The target was a sulfurtransferase TusA family protein from Vibrio.

Target sequence: MADNLLDLRSERCPMALLLAKRFIKKHTSNTMIGILVQDKSSCHDIERYIKAQGFAYSIEHDEGECLISLKKDN

Starting minibinder sequence: NEEERAEDVELFLQYLQRFAEGESPELRREIARLAAEIYRSRSALRPLYRFLKRNARRFGDPRAVRRMIRFLGELLQ

Every structure and every verdict on binding here came from computation, and none was measured in an experiment.

## Round 1

We began with L11I/Y15F, both in the binder's first helix, and the score rated the result superior to the starting design. Leu11 had packed against target Pro14 and Leu18, whereas Ile11 kept only Leu18. Without its hydroxyl, ring 15 moved from target Pro14 and Met15 to Cys13 and Pro14. A plain hydrocarbon ring may have suited that nonpolar patch, but the pose and several salt bridges also shifted, so neither mutation could claim the gain. This design became the parent, the one to build on and compare against.

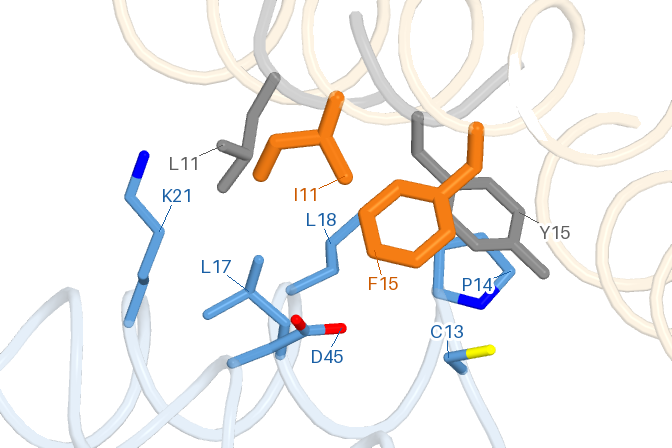
L11I/Y15F near target Cys13, Pro14 and Leu18, with the old binder laid onto the new pose, old side chains in gray, new ones in orange and target residues in blue. In every panel, a dashed line is a polar contact in that particular model; some don't hold up in repeat predictions, and the text doesn't count them.

## Round 2

E7Q/I11L, again in helix 1, was far inferior to the parent by the score. Glu7 had formed a salt bridge with target Lys25, and Ile11 had rested on target Leu18; the variant could not be placed with confidence. Leucine had supported a pose in the starting design, which cast some suspicion on the lost charge at 7.

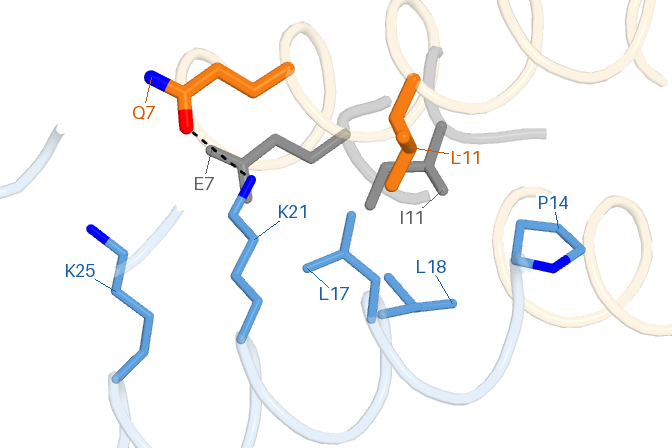
E7Q/I11L near target Leu18, Lys21 and Lys25.

## Round 3

Next came E4Y/M68I/F71R, which scored as greatly inferior, with no reliable binding geometry. In the parent, Glu4 of helix 1 had paired with target Arg22. In helix 4, Met68 had lain against target Pro14, and Phe71 against Met15, Leu18 and Arg22. An arginine at 71 plausibly clashed with both the greasy surface and the nearby positive charge.

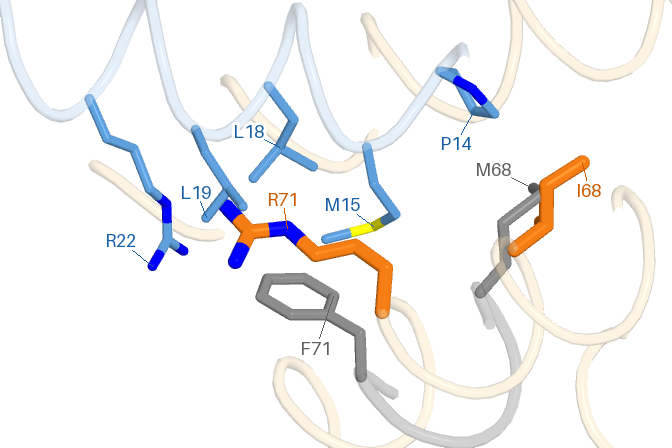
M68I and F71R near target Pro14, Met15, Leu18 and Arg22, with the variant laid onto the parent's pose.

## Round 4

The score put E7Y/R63Q/F71R far below the parent, another inferior design with an uncertain pose. Glutamine removed a positive charge in helix 4 that had sat close to target Arg12, ordinarily a welcome change. But the variant also gave up the Glu7 charge facing target Lys25 and, once again, the Phe71 ring.

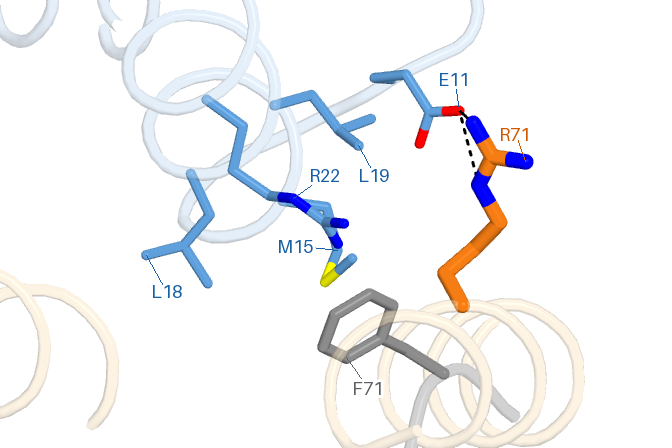
F71R near target Met15, Leu18 and Arg22.

## Round 5

With D8Q/F15M/A64E, the design was inferior by a wide margin in the score. In helix 1, Asp8 had touched target Leu18 and paired with Arg22, while Phe15 had covered target Cys13 and Pro14. Ala64, in helix 4, had only grazed target Arg12 and Cys13. No dependable pose emerged, so the lost charge, lost ring and added bulk all remained possible causes.

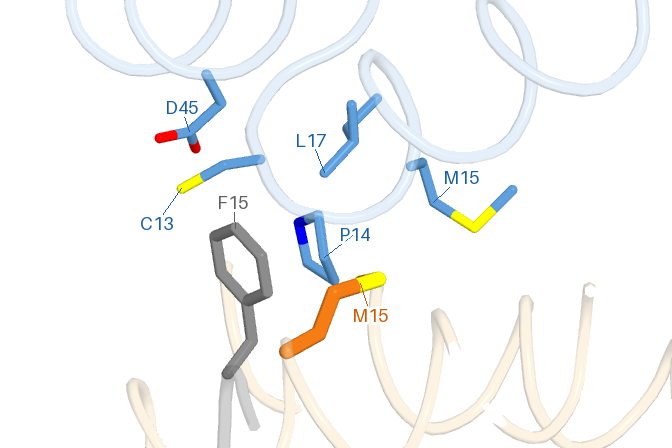
F15M near target Cys13 and Pro14, with the variant laid onto the parent's pose.

## Round 6

E30A/R63G/R67S proved superior by the score and became the parent. Position 30, in helix 2, had no lasting target contact before or after. In helix 4, Gly63 merely brushed target Arg12, where Arg63 had set like charges together. Arg67 had paired with target Glu11 and packed on Met15; Ser67 instead hydrogen-bonded to the backbone of target Arg12, Cys13 and Met15.

As the pose shifted, binder Arg70 took over the Glu11 and Met15 contacts, and binder Asp8 switched from target Arg22 to Lys21. Smaller side chains probably let the helix approach the target's loop, though their separate contributions were untested.

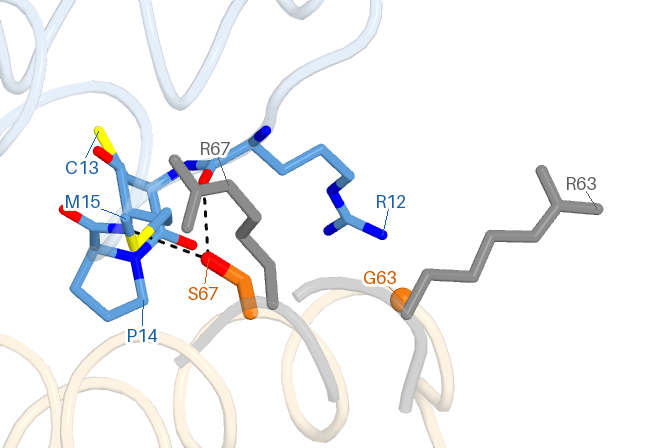
R63G and R67S near target Arg12, Cys13 and Met15, with the old binder laid onto the new pose.

## Round 7

By the score, Q14R/F59M was heavily inferior. Neither position 14 in helix 1 nor position 59 in a binder loop held a steady target contact in either design. Yet the pose moved and Ser67 lost its backbone hydrogen bonds, a loss that new packing of binder Phe12 on target Met15 and Leu18 apparently did not repay. Any effect was presumably indirect.

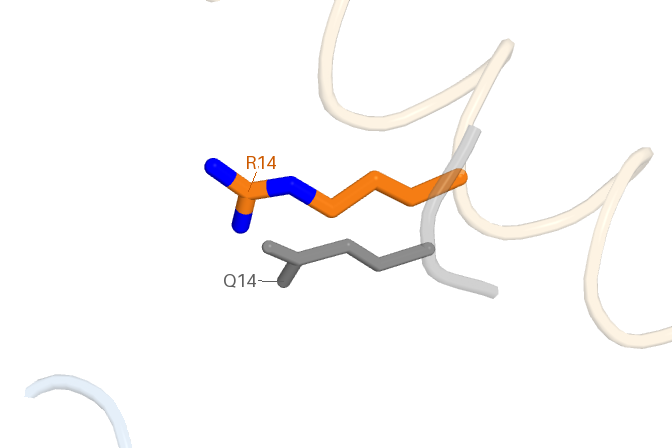
Q14R, with no target residue close enough to be drawn.

## Round 8

E4V/A64V/R70K also came out far inferior in the scoring. Val4 only skimmed target Lys21 and Lys25, whereas Glu4 had formed a salt bridge with Lys21. Val64 lost the alanine's faint touch on target Arg12. Lys70 kept a positive charge but lay against target Leu19, abandoning Glu11 and Met15. In the shifted pose, binder Glu7 also let go of target Lys21, so lost charge pairs on both helices may have contributed.

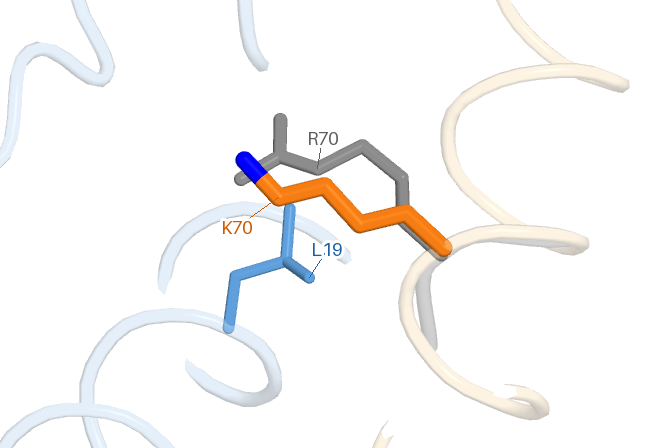
R70K near target Leu19, with the old binder laid onto the new pose.

## Round 9

For Q14R/R50D, the score's verdict was again strongly inferior. Position 50, in helix 3, stayed clear of the target, as did position 14. Ser67 nevertheless exchanged its backbone hydrogen bonds for simple packing on target Met15. That echoed round 7 and suggested the bonds mattered, although the contacts did not reveal why these mutations disturbed them.

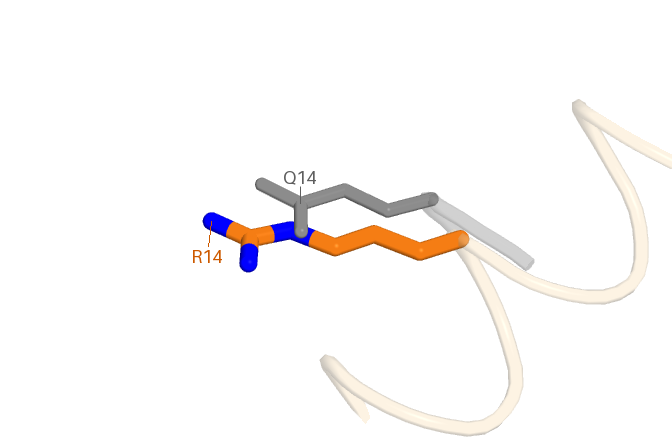
Q14R, shown without target residues because none lay near enough.

## Round 10

Q14R/A32E scored about level with the parent, which stayed in place. Neither Arg14 nor Glu32, in helix 2, engaged the target, and Ser67 kept its hydrogen bonds while adding some packing on target Arg12. Arg14 could evidently be tolerated, pointing toward its companion mutations, or the combinations, in rounds 7 and 9.

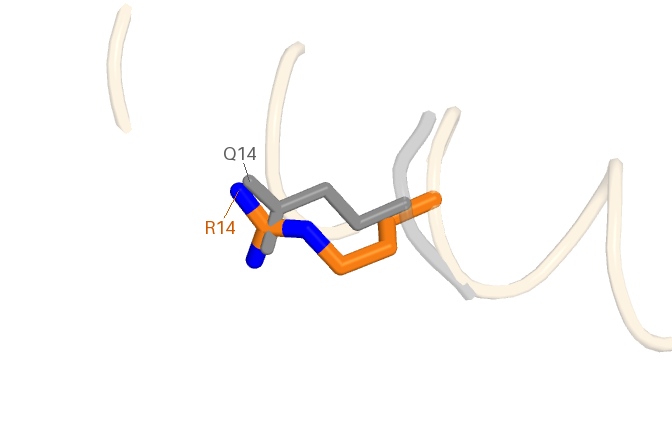
Q14R, with no target residue within drawing range.

## Round 11

F15V/R18N, both in helix 1, was much inferior by the score. Val15 still reached target Cys13 and Pro14, though with a smaller surface than a ring offers. Arg18 had formed a salt bridge with target Asp45 while sitting near the like charge of Arg48; the short, neutral Asn18 made no steady contact. Binder Glu74 also slipped off target Met15. Relieving the repulsion seemingly did not offset these losses.

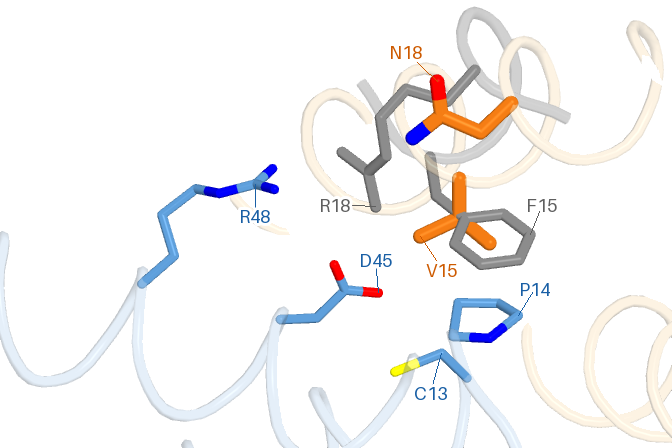
F15V/R18N near target Cys13, Pro14, Asp45 and Arg48.

## Round 12

The score judged F12Y/F15Y/F71T inferior by a long way, and its placement was uncertain. All three of the parent's rings had packed on target Pro14, with Phe15 also reaching Cys13 and Phe71 reaching Met15 and Leu18. Adding two hydroxyls and shrinking the third ring to threonine probably left this nonpolar patch poorly matched.

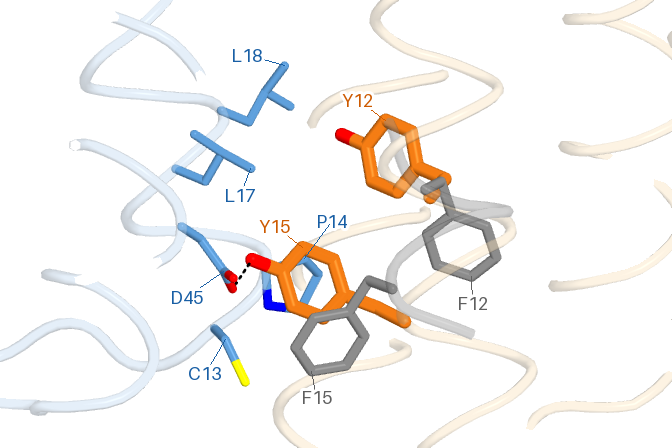
F12Y and F15Y near target Cys13, Pro14 and Leu18.

## Round 13

Q14R/I38V/L52F was superior by the score and took over as the parent. The positions, in helices 1, 2 and 3 respectively, had no steady target contacts before or after, and no other contact change stood out. Altered packing within the binder was conceivable, but the interface did not explain the gain.

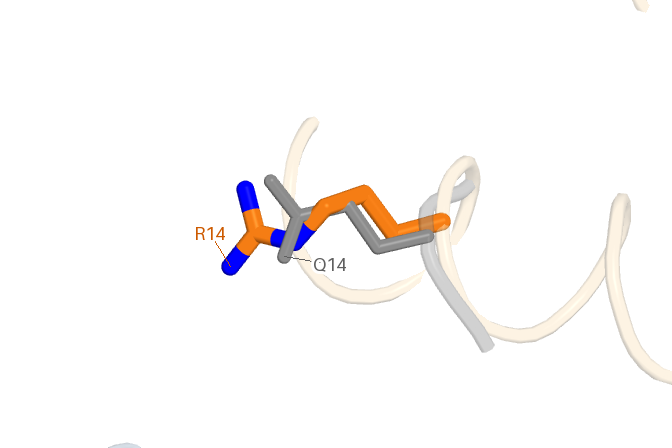
Q14R, with the target too distant for any of its residues to be drawn.

## Round 14

E7D/D8K/F15L scored as sharply inferior to the new parent, and no trustworthy pose was found. Glu7 had paired with target Lys21 and Lys25, Asp8 with Lys21, and Phe15 had spanned target Cys13, Pro14, Leu17 and Asp45. Shortening one acid and reversing the other's charge likely spoiled the match to the lysines, while the ring was lost as well.

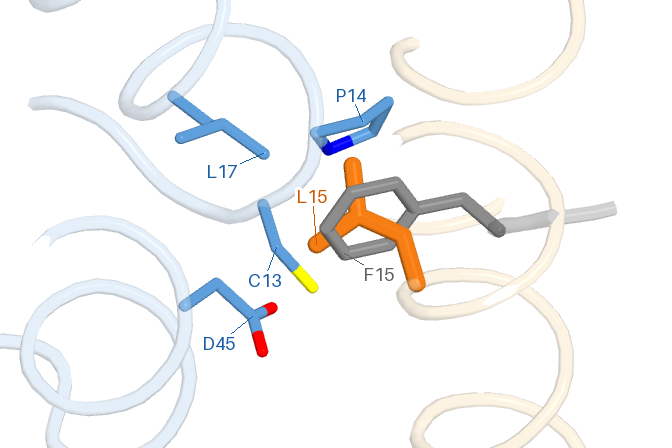
F15L near target Cys13, Pro14, Leu17 and Asp45.

## Round 15

F15L/R18Y was likewise far inferior on the score. Leu15 held target Cys13 and Pro14 but no longer reached Leu17 or Asp45. Tyr18 gave up the arginine's salt bridge with target Asp45 and only grazed Arg48. Both mutations thus withdrew from Asp45, which extra packing by binder Phe12 and Ser67 apparently could not make good.

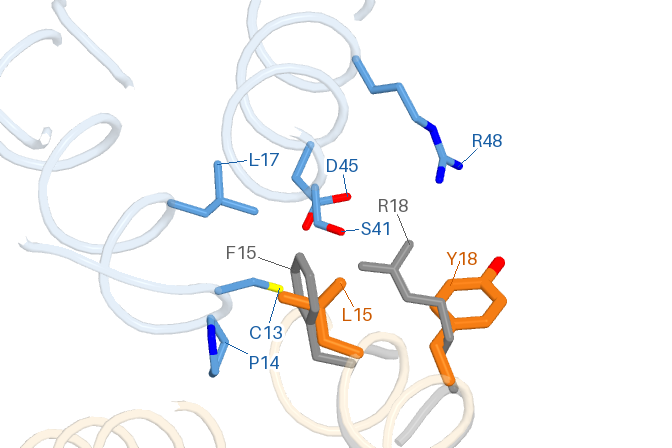
F15L/R18Y near target Cys13, Pro14, Leu17, Asp45 and Arg48.

## Round 16

Scoring placed F15Q/G63I/R70M as greatly inferior. Of the ring's partners, polar Gln15 retained only target Pro14. Ile63 packed on target Arg12, which glycine had scarcely touched, and Met70 kept target Met15 but could not form the salt bridge with Glu11. Modest new packing seemed a poor trade for the ring and the charge pair.

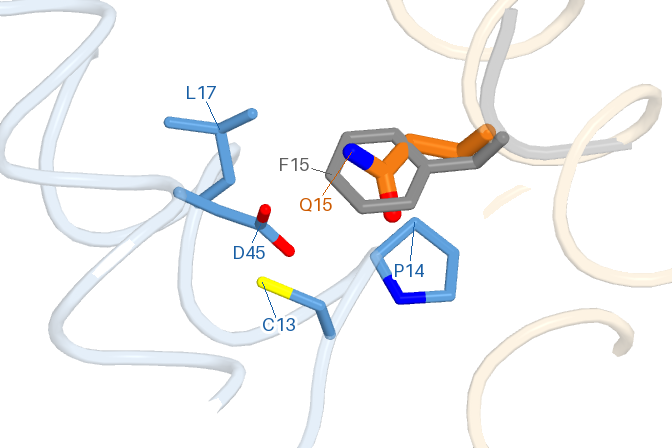
F15Q near target Cys13, Pro14, Leu17 and Asp45.

## Round 17

S67F/F71V, both in helix 4, fell far behind as an inferior design by the score, without a credible pose. Phenylalanine had no hydroxyl to offer the target backbone at Arg12, Cys13 and Met15, and may have crowded it. Valine, meanwhile, was probably too small to replace Phe71 across target Pro14, Met15 and Leu18.

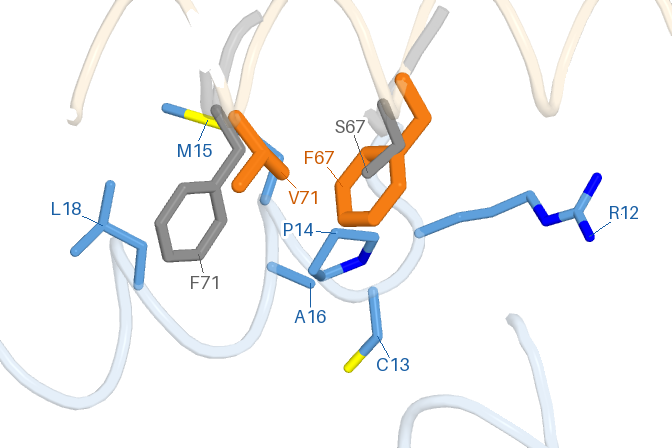
S67F/F71V near target Arg12, Cys13, Pro14, Met15 and Leu18, with the variant laid onto the parent's pose.

## Round 18

F15N/S67E was inferior by the score, and by a large amount. Asn15 touched only target Pro14, leaving Cys13, Leu17 and Asp45 behind. Glu67 lost the serine's backbone hydrogen bonds and brought a negative charge close to target Glu11. Reduced nonpolar coverage and added repulsion were both plausible causes.

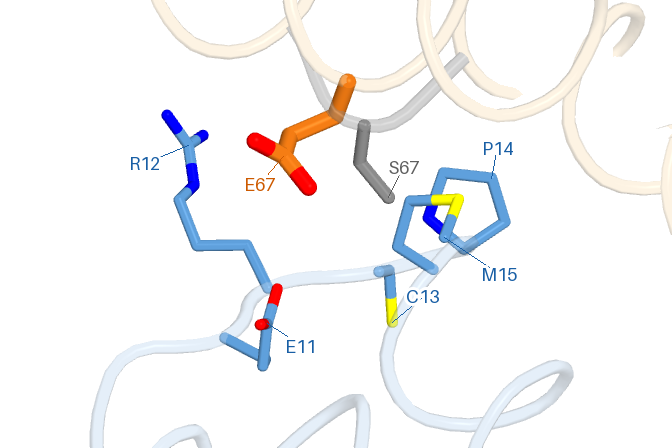
S67E near target Glu11, Arg12, Cys13 and Met15.

## What the target wanted

The best design was the one from round 13, carrying L11I/Q14R/Y15F/E30A/I38V/L52F/R63G/R67S. It was far superior to the start by the score, with a confidently predicted interface.

Final sequence: NEEERAEDVEIFLRFLQRFAEGESPELRRAIARLAAEVYRSRSALRPLYRFFKRNARRFGDPGAVRSMIRFLGELLQ

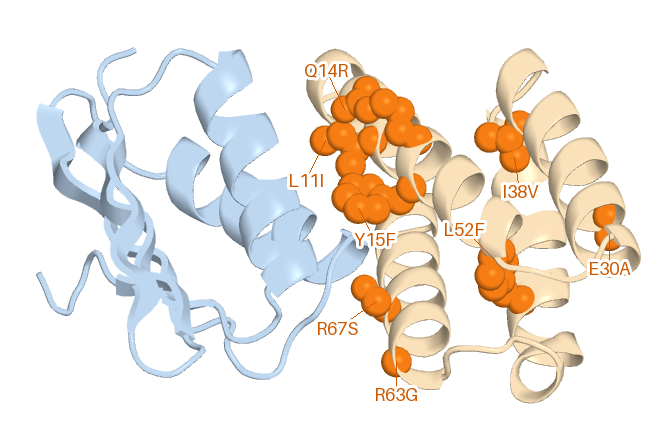
The whole final complex, with the target in pale blue, the binder in pale orange and side chains differing from the start as orange spheres.

The predictions favored a nonpolar center built from helices 1 and 4. Binder Phe15 covered target Cys13, Pro14, Leu17 and Asp45, while Phe71 covered Pro14, Met15 and Leu18, with binder Met68 assisting at Pro14. Every variant that replaced either phenylalanine fared much worse, though always alongside other mutations.

Beside the target's loop, they favored small side chains: glycine at binder position 63, and serine at 67 to hydrogen-bond with the backbone of target Arg12, Cys13 and Met15.

Around the rim, they favored complementary charges. Binder Glu4, Glu7 and Asp8 met target Lys21, on which binder Ile11 also packed, and Glu7 reached Lys25 too. Binder Asp61 paired with target Arg12, and binder Glu74 with target Arg22. Arginines at binder positions 18 and 70 answered target Asp45 and Glu11, respectively.

The predictions argued against smaller or more polar residues at 15 and 71, bulk or negative charge at 67, and removing or reversing the rim charges. They also cautioned against assuming that positions away from the interface were harmless, since two such variants lost the Ser67 hydrogen bonds and much of their predicted binding.